This site on a non-specific serine/threonine protein kinase from Verrucomicrobiae poses a mixed chemical problem. Basic side chains on its strands and loops lie near hydrophobic ones and a short helix, so a binder must accommodate both charge and exposed nonpolar surface.

Target sequence: MLHIVTPLIVSKESKSRSTVLWKDPHSPSWVADVFRLWKETARPYPTSDYTVFKNGSRSIVARWKSSDGPFIIKHYKTPGLRRRVRFAFSKSRCMQNWHMSELCHSLGLAVPKFIFVAEERWVGLPGRSLSIMEYIKGIPLHLWATSESRTATEIREVAVKLAKEIDRLSTAMITHGDCKASNIIVTGDHQPYFVDLDGAIQHRSRSAFRKAYFKDARRFRANWLQDDTGELFSNVFSDHPLHS

Starting nanobody (VHH): EVQLLESGGGLVQAGDSLRLSCAASGRTDDDYIMGWFRQAPGKEREFVAAIILLDDSTYYADSVKGRFTISRDNAKNTVYLQMNSLKPEDTAIYYCAAYDDISDSNPRTPENYDYWGQGTQVTVSS

The two are predicted to dock like this:
């Protein structure tokens, strides 16, 4: 049961056009301004303190340094027709990512918390969407672990924490789906955070979970094929997930 | 907006040491990456060293490992490149550079750097 349905607000603009949205009750007031600009333009962000991390064919990912701290703004472009029809019968990428993040957060996992999501709809078909989430201030795991100043003691500390996070995912039969080192951000207090939950799945069967789990384990180990650092991460994935 | 000013270049003999400084002014958040690049006459600009200001993570080109050290002072607005055991092959213009996007970028890639200093000449005679 991957996507727990939470209350969404539907704002109808016309008979054929609506916007579905959710906002954290404690979200900053500027969120309303970002939403209004997003509705009016292709660039819904303030221009100062805005850094684009990724400008791809399907989405733009940017960091915005607000008066209340930095946030990630992700703008999903209108999907192609085939994907739009698929999303009429299932959650869009933006909504799936939001629901999975809420589930992981509720389990005590270190993941970015969402504060706002919105999705345009035309005759029930999804268009473009927007998400705003916590910015995790840190360094991607492979870059962090391969620094010349990094000690084995520090790497082992993070590896232990990461193993605990993988264990928490396992007890809920969740797999990340693309467990590469660039999807793990290490903060200044050496806490690993999982980011980019687009591929994460909560499995209904132990067999499906185990197959996906060992696929993630192979993907993670592949980060270190040209690097002795990988031996310090050898215990992150267990040979016996779902123990107990 | 970050402005970078290098200093400390000069003429030295092989085997000598030299310390370059890069003073940063303007916006100086602790999530910046600061790097040193060099360009010899007739050659492409090449990576030398980088430091991530968040936790002082450091990175070096293979040609300078063990000889060069990147560091910063405790005020966190100046970055240093300590160059020991200098060789004639180290002769180049040395550039300080910076950017603030560590999530998806390689600090060894000059195209990722948004801000550049004017450069300082280092000449190592044999």
């Amino acid at each position: 049961m991957l996507h727990i349905v939470t209350p969404l607000i539907v704002s109808k603009e016309s008979k054929s056009r609506s916007t579905v949205l959710w906002k954290d009750p404690h979200s900053p007031s500027w969120v309303a301004d970002v939403f209004r600009l997003w509705k009016e333009t292709a660039r819904p962000y303030p221009t100062s303190d805005y850094t684009v991390f990724k400008n791809g064919s399907r989405s733009i990912v940017a960091r915005w340094k607000s008066s209340d701290g930095p946030f990630i703004i992700k703008h999903y472009k209108t999907p192609g027709l085939r994907r739009r029809v698929r999303f009429a019968f299932s959650k869009s990428r933006c909504m799936q990512n939001w629901h999975m993040s809420e589930l992981c957060h509720s389990l005590g996992l270190a993941v970015p918390k969402f504060i706002f999501v919105a999705e345009e709809r035309w005759v029930g078909l999804p268009g473009r969407s927007l998400s705003i989430m916590e910015y995790i201030k840190g360094i991607p795991l492979h870059l962090w672990a391969t620094s010349e100043s990094r000690t084995a003691t520090e790497i082992r500390e993070v590896a232990v924490k990461l193993a605990k996070e993988i264990d928490r995912l396992s007890t809920a039969m969740i797999t990340h789906g693309d467990c590469k080192a660039s999807n793990i951000i290490v903060t200044g207090d050496h806490q690993p955070y999982f980011v980019d939950l687009d591929g994460a799945i909560q499995h209904r069967s132990r067999s499906a979970f185990r197959k996906a789990y060992f696929k993630d384990a192979r993907r993670f180990r592949a980060n270190w094929l040209q690097d002795d650092t990988g031996e310090l991460f050898s215990n992150v994935f267990s040979d016996h997930p779902l123990h107990s | 907006e970050v402005q970078l000013l290098e200093s400390g270049g000069g003429l030295v003999q092989a085997g000598d040491s030299l310390r370059l400084s890069c003073a940063a002014s303007g916006r100086t958040d602790d999530d910046y990456i600061m790097g040193w690049f060099r360009q010899a006459p007739g050659k492409e600009r090449e990576f030398v060293a980088a430091i991530i200001l968040l936790d002082d993570s450091t990175y070096y080109a293979d040609s300078v490992k063990g000889r060069f050290t990147i560091s910063r002072d405790n005020a966190k607005n100046t970055v240093y490149l300590q160059m020991n055991s200098l060789k004639p092959e180290d002769t180049a213009i040395y550039y300080c550079a910076a950017y603030d996007d560590i999530s998806d970028s390689n600090p060894r890639t000059p195209e990722n750097y948004d801000y550049w200093g004017q450069g300082t000449q280092v000449t190592v005679s044999s």

Residues are numbered sequentially along each chain, not by an antibody scheme. All structures and binding outcomes here were computed, and none was measured.

## Mutant 1: I52S

I52, in the binder's CDR2, rested against the target's I139 and L143. With serine there, the mutant scored far below the starting design, which remained the working design. No reliable pose emerged, plausibly because a small polar side chain could not cover that hydrophobic pair.

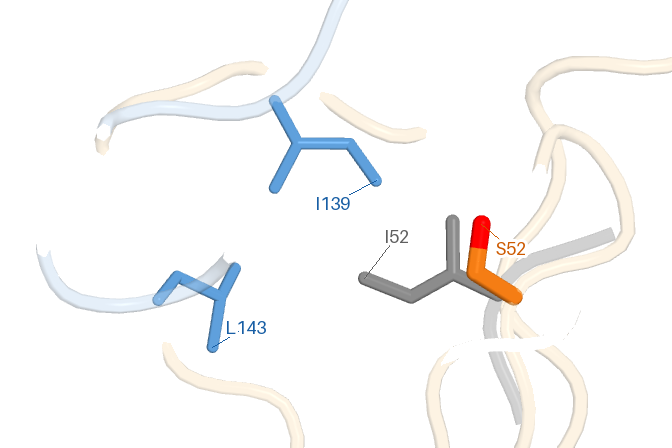
I52S near target I139 and L143, with the mutant overlaid on the earlier pose, the old side chain gray, the new one orange and target residues blue. Dashes in these pictures mark polar contacts in a single prediction; the text follows the consensus of the predictions, so the two can differ.

## Mutant 2: D31E

D31 in CDR1 formed salt bridges with R63 and K65 on the target's strand. Lengthening it to glutamate gave a better predicted binder, and the mutation was kept. E31 gave up target K65 but held R63, hydrogen-bonded to Y135 and lay against Y135 and K137. The extra methylene probably let one acid reach both strand and loop.

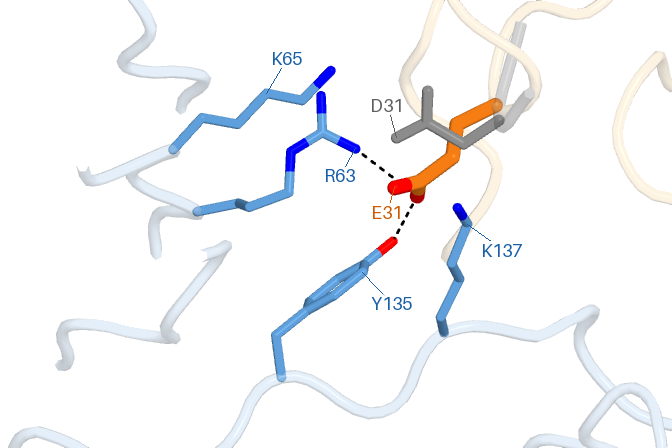
D31E with target R63, K65, Y135 and K137.

## Mutant 3: E31W

Tryptophan replaced the binder's E31, which touched target R63, Y135 and K137. This mutant was predicted to bind more weakly than the working design and was dropped. W31 found no stable contact. The binder's Y32 gained a hydrogen bond to the backbone of target G138, but its D30 and D100 lost their salt bridges. A bulky, uncharged ring seemed ill suited to these basic surroundings.

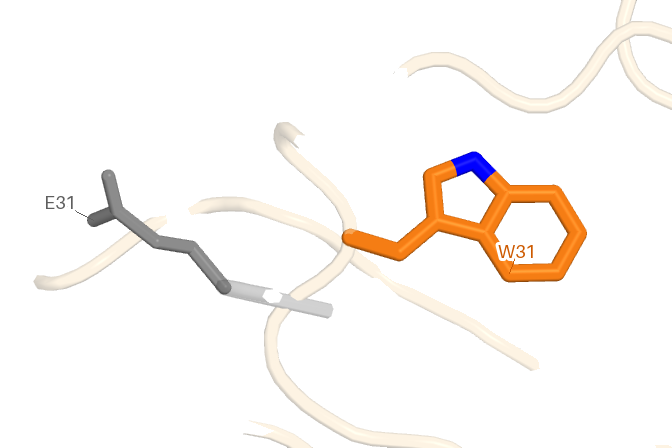
E31W with the old binder overlaid on the new pose and no target residue close enough to draw.

## Mutant 4: S57T

S57 in CDR2 hydrogen-bonded to target R150. Threonine, just a methyl group larger, scored far below the working design and was not retained. The R150 bond survived, the binder's T58 gained hydrogen bonds to target S149, and its S103 left target F53. These changes did not readily explain so large a drop.

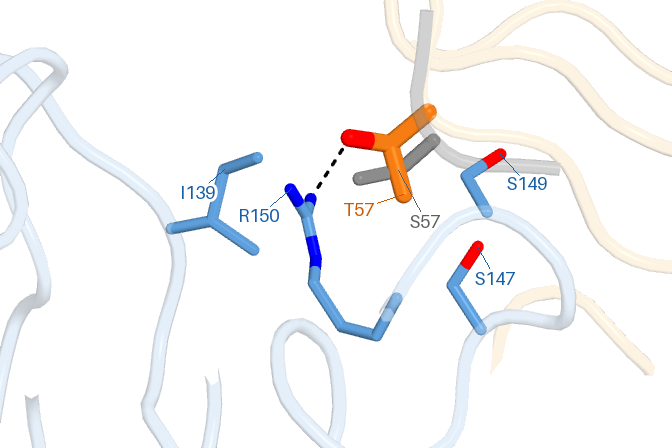
S57T with target I139, S147, S149 and R150.

## Mutant 5: Y59V

The binder's Y59, in CDR2, lay against target L143 and S147 and hydrogen-bonded to the L143 backbone. Its valine mutant was a much poorer predicted binder and was set aside. The model could not place it with confidence. Valine presumably lacked both the reach and the hydroxyl needed to engage the helix.

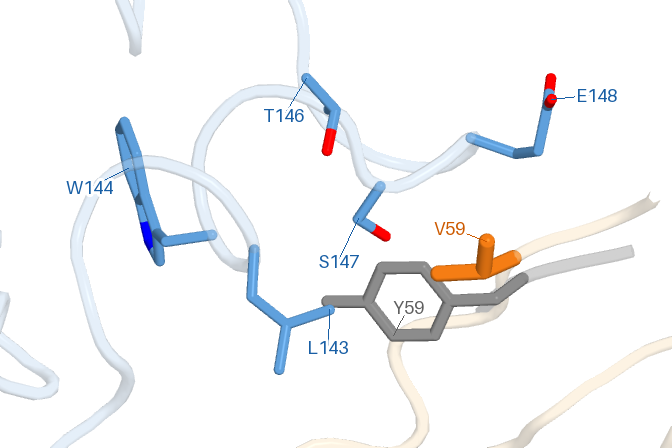
Y59V with target L143, W144, T146, S147 and E148.

## Mutant 6: D100L

D100 in CDR3 made a salt bridge with target R63. The leucine mutant was predicted to bind more tightly and became the working design. L100 settled against target T51, while the binder's D29 picked up R63 and its Y59 reached T146. Binder I102 moved from target I139 to F53, which D101 and S103 left. Reaching T51 may have helped, with other acids still attending to R63.

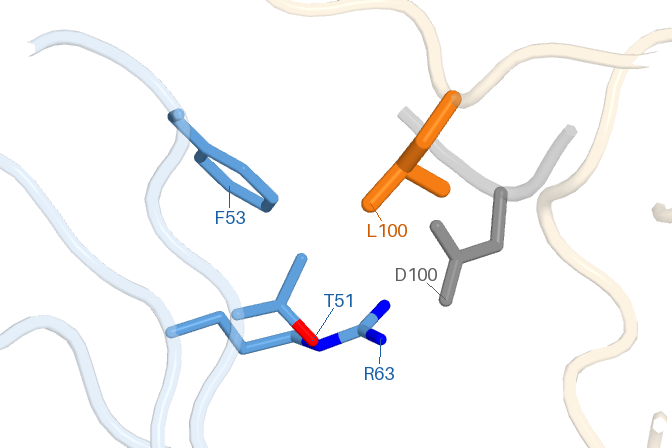
D100L with target T51, F53 and R63.

## Mutant 7: E31I and D55G

These mutations removed two binder acids: E31, which engaged target R63, Y135 and K137, and D55 in CDR2, which touched I139 and paired with R150. The mutant scored far below the working design, so neither was kept. The pose shifted, and neither new residue held a contact. The binder's D29 lost target R63, and its D30 traded K137 for K65. Lost charge pairing was a likely cause, though the blame could not be divided.

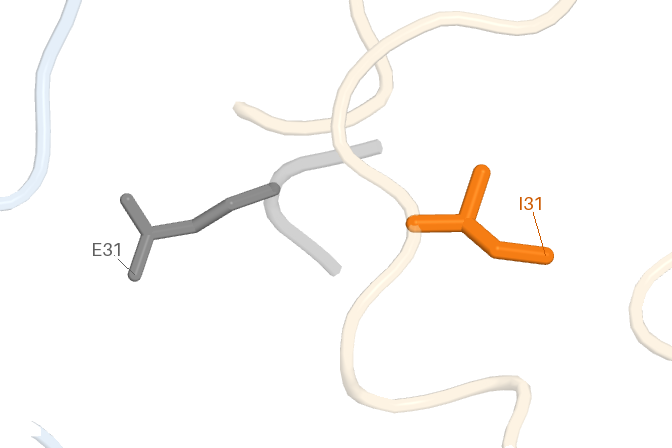
E31I with the old binder overlaid on the new pose and no target residue within drawing range.

## Mutant 8: E31D

The binder's E31, spanning target R63, Y135 and K137, was returned to aspartate, now alongside L100. Predicted binding was much weaker, and glutamate stayed. D31 retained only the R63 salt bridge, and CDR3 lost contacts with target K180 and H142. Since the charge was unchanged, this again suggested that length mattered.

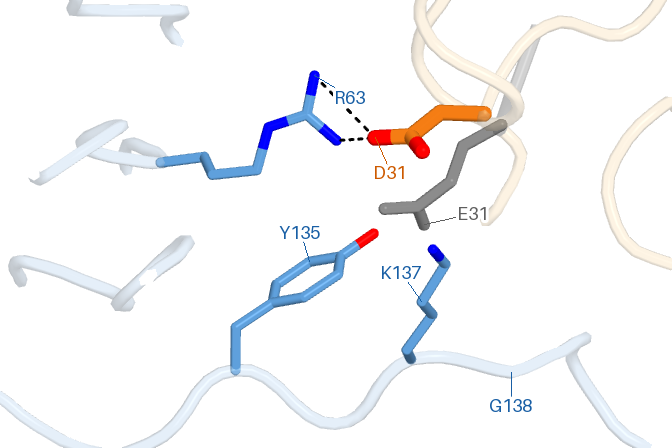
E31D with target R63, Y135, K137 and G138.

## Mutant 9: Y59K

Lysine replaced the binder's Y59, which bonded to the target's L143 backbone and touched L143, T146 and S147. The result was a far poorer predicted binder and was discarded. K59 still touched L143 and made hydrogen bonds to T146, but the L143 backbone bond disappeared, as did the bond from binder S57 to target R150. A flexible chain apparently could not stand in for the phenol ring.

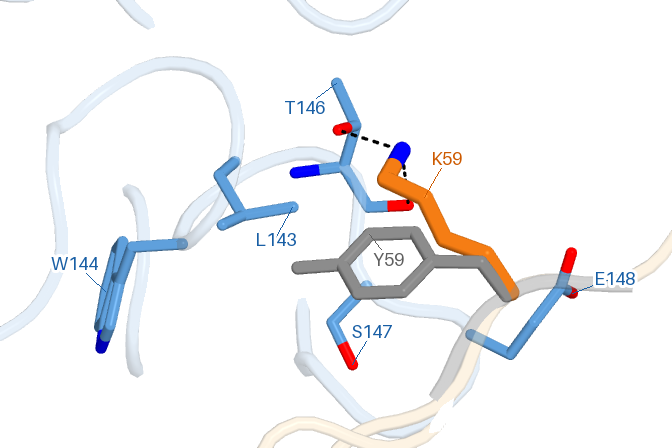
Y59K with target L143, W144, T146, S147 and E148.

## Mutant 10: L100E and D101M

In CDR3, L100 touched target T51, while D101 only grazed P140 and L143. The double mutant scored above the working design and replaced it. E100 kept the T51 contact, added a hydrogen bond to it and formed salt bridges with target R63 and K65. M101 lay against target I139, as binder L54 now did, although binder D29 lost R63 and D104 lost K180. Glutamate seemed to combine leucine's reach with aspartate's charge, and methionine suited a nonpolar neighbor, but neither mutation was tested alone.

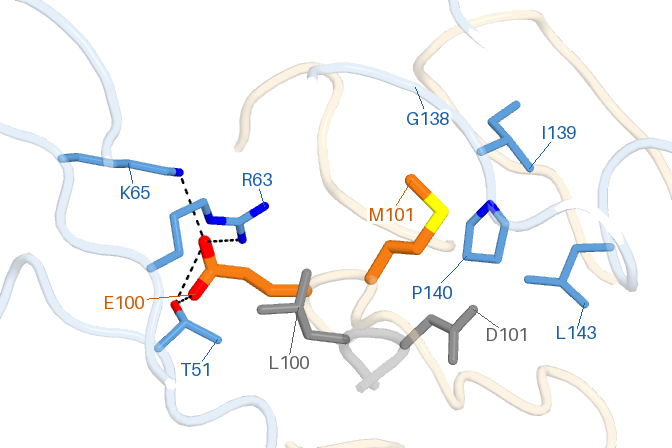
L100E and D101M with target T51, R63, K65, G138, I139, P140 and L143.

## Mutant 11: S57R and Y59I

Binder S57 bonded to target R150, and Y59 lay along L143, T146 and S147. Mutating them together produced much weaker predicted binding, and both mutations were dropped. R57 merely brushed target W144, S147 and S149, and I59 hardly reached E148. Losing the tyrosine may have been enough, though arginine near target R150 could also have been unfavorable.

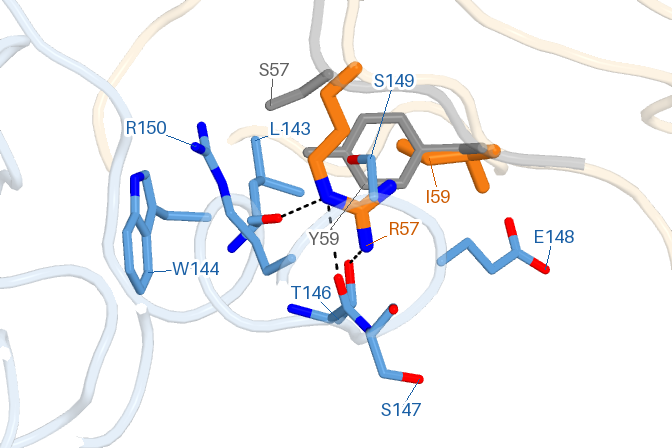
S57R and Y59I with target L143, W144, T146, S147, E148, S149 and R150.

## Mutant 12: S57T

The binder's S57, still bonded to target R150, was changed to threonine in the newer working design. It was a poorer predicted binder and was not adopted. T57 kept the bond, but binder T58 gained bonds to target S149 while losing its backbone pairing with E148, and L54 and D55 left target I139. The added methyl may have nudged CDR2 out of position.

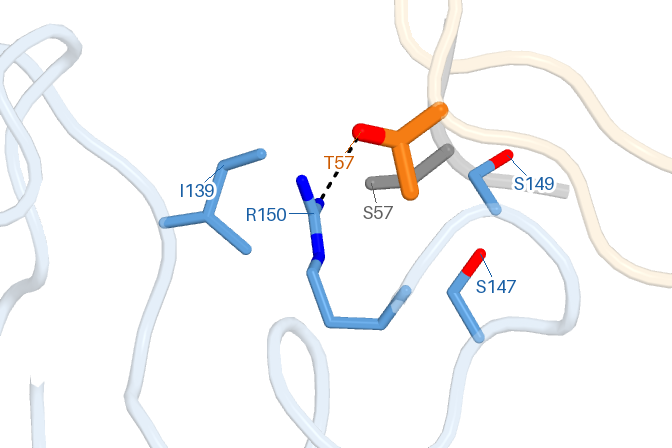
S57T in the newer design, with target I139, S147, S149 and R150.

## Mutant 13: T58S

T58 in CDR2 used its backbone to hydrogen-bond with target S147 and E148. The serine mutant scored about level with the working design, which stayed as it was. Those bonds persisted, so the threonine methyl probably contributed little.

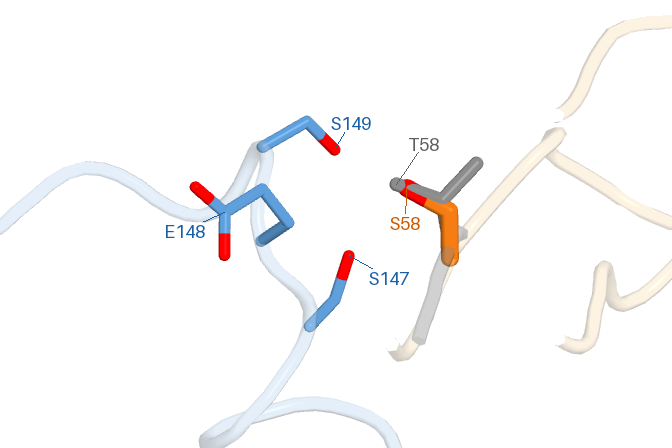
T58S with target S147, E148 and S149.

## Mutant 14: D56Q

D56 in CDR2 made only glancing contact with target S149. Glutamine left predicted binding essentially unchanged and was not carried forward. Q56 was just as peripheral, which likely explained the tolerance. New contacts from binder R27 to target D49 and binder M101 to target P140 brought no evident benefit.

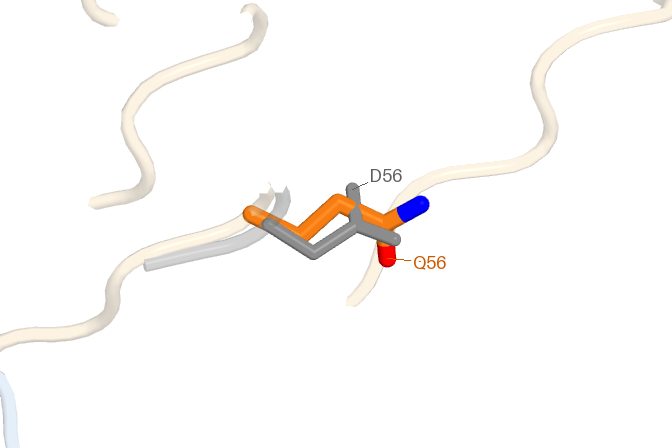
D56Q, with no target residue near enough to draw.

## Mutant 15: I52F and M101S

Binder I52 touched target I139 and L143, and M101 also covered I139. With both mutated, the design scored far below the working design and was dropped. F52 retained its hydrophobic partners, but S101 only skimmed L143. Binder E100 no longer lay against target T51, and S105 lost its bond to H142. Either the larger ring or the missing methionine could have been responsible.

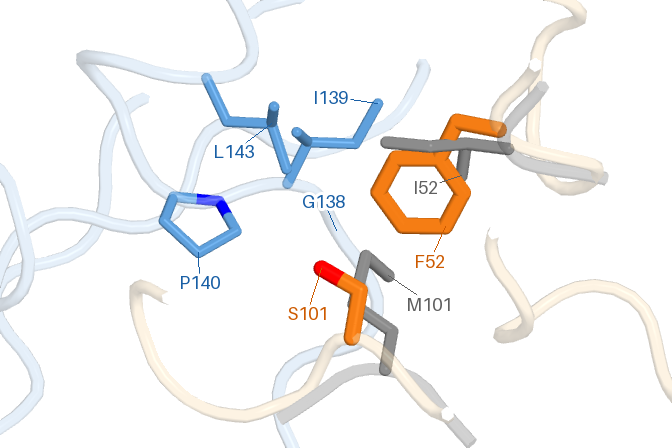
I52F and M101S with target G138, I139, P140 and L143.

## The resulting design

Mutant 10 was the best overall, carrying D31E, D100E and D101M relative to the start. It was predicted to bind far more tightly than the starting nanobody, with a confidently modelled interface.

Final sequence: EVQLLESGGGLVQAGDSLRLSCAASGRTDDEYIMGWFRQAPGKEREFVAAIILLDDSTYYADSVKGRFTISRDNAKNTVYLQMNSLKPEDTAIYYCAAYEMISDSNPRTPENYDYWGQGTQVTVSS

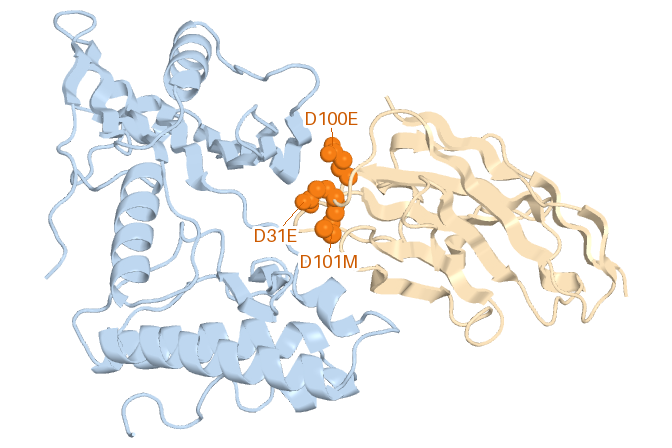
The final complex, with the target pale blue, the binder pale orange and side chains that differ from the start as orange spheres.

## What the target wants

The predictions favored long acidic side chains facing the target's basic patch. Glutamate at binder position 31 reached R63, Y135 and K137, while glutamate at 100 reached T51, R63 and K65, although leucine there also outscored aspartate. Binder D29, D30 and D55 supplied further pairing with target K65, K137 and R150, respectively.

Over target I139 and L143, the models favored nonpolar cover from binder I52, apparently supported by M101, with Y59 supplying both a ring and a hydrogen bond at the helix. Position 57 did best as a small serine beside target R150. Position 58 bonded through its backbone and accepted serine, while 56 tolerated glutamine.

The predictions argued against shortening E31 or removing its charge, making position 52 small and polar, replacing Y59, and enlarging S57 by even a methyl group.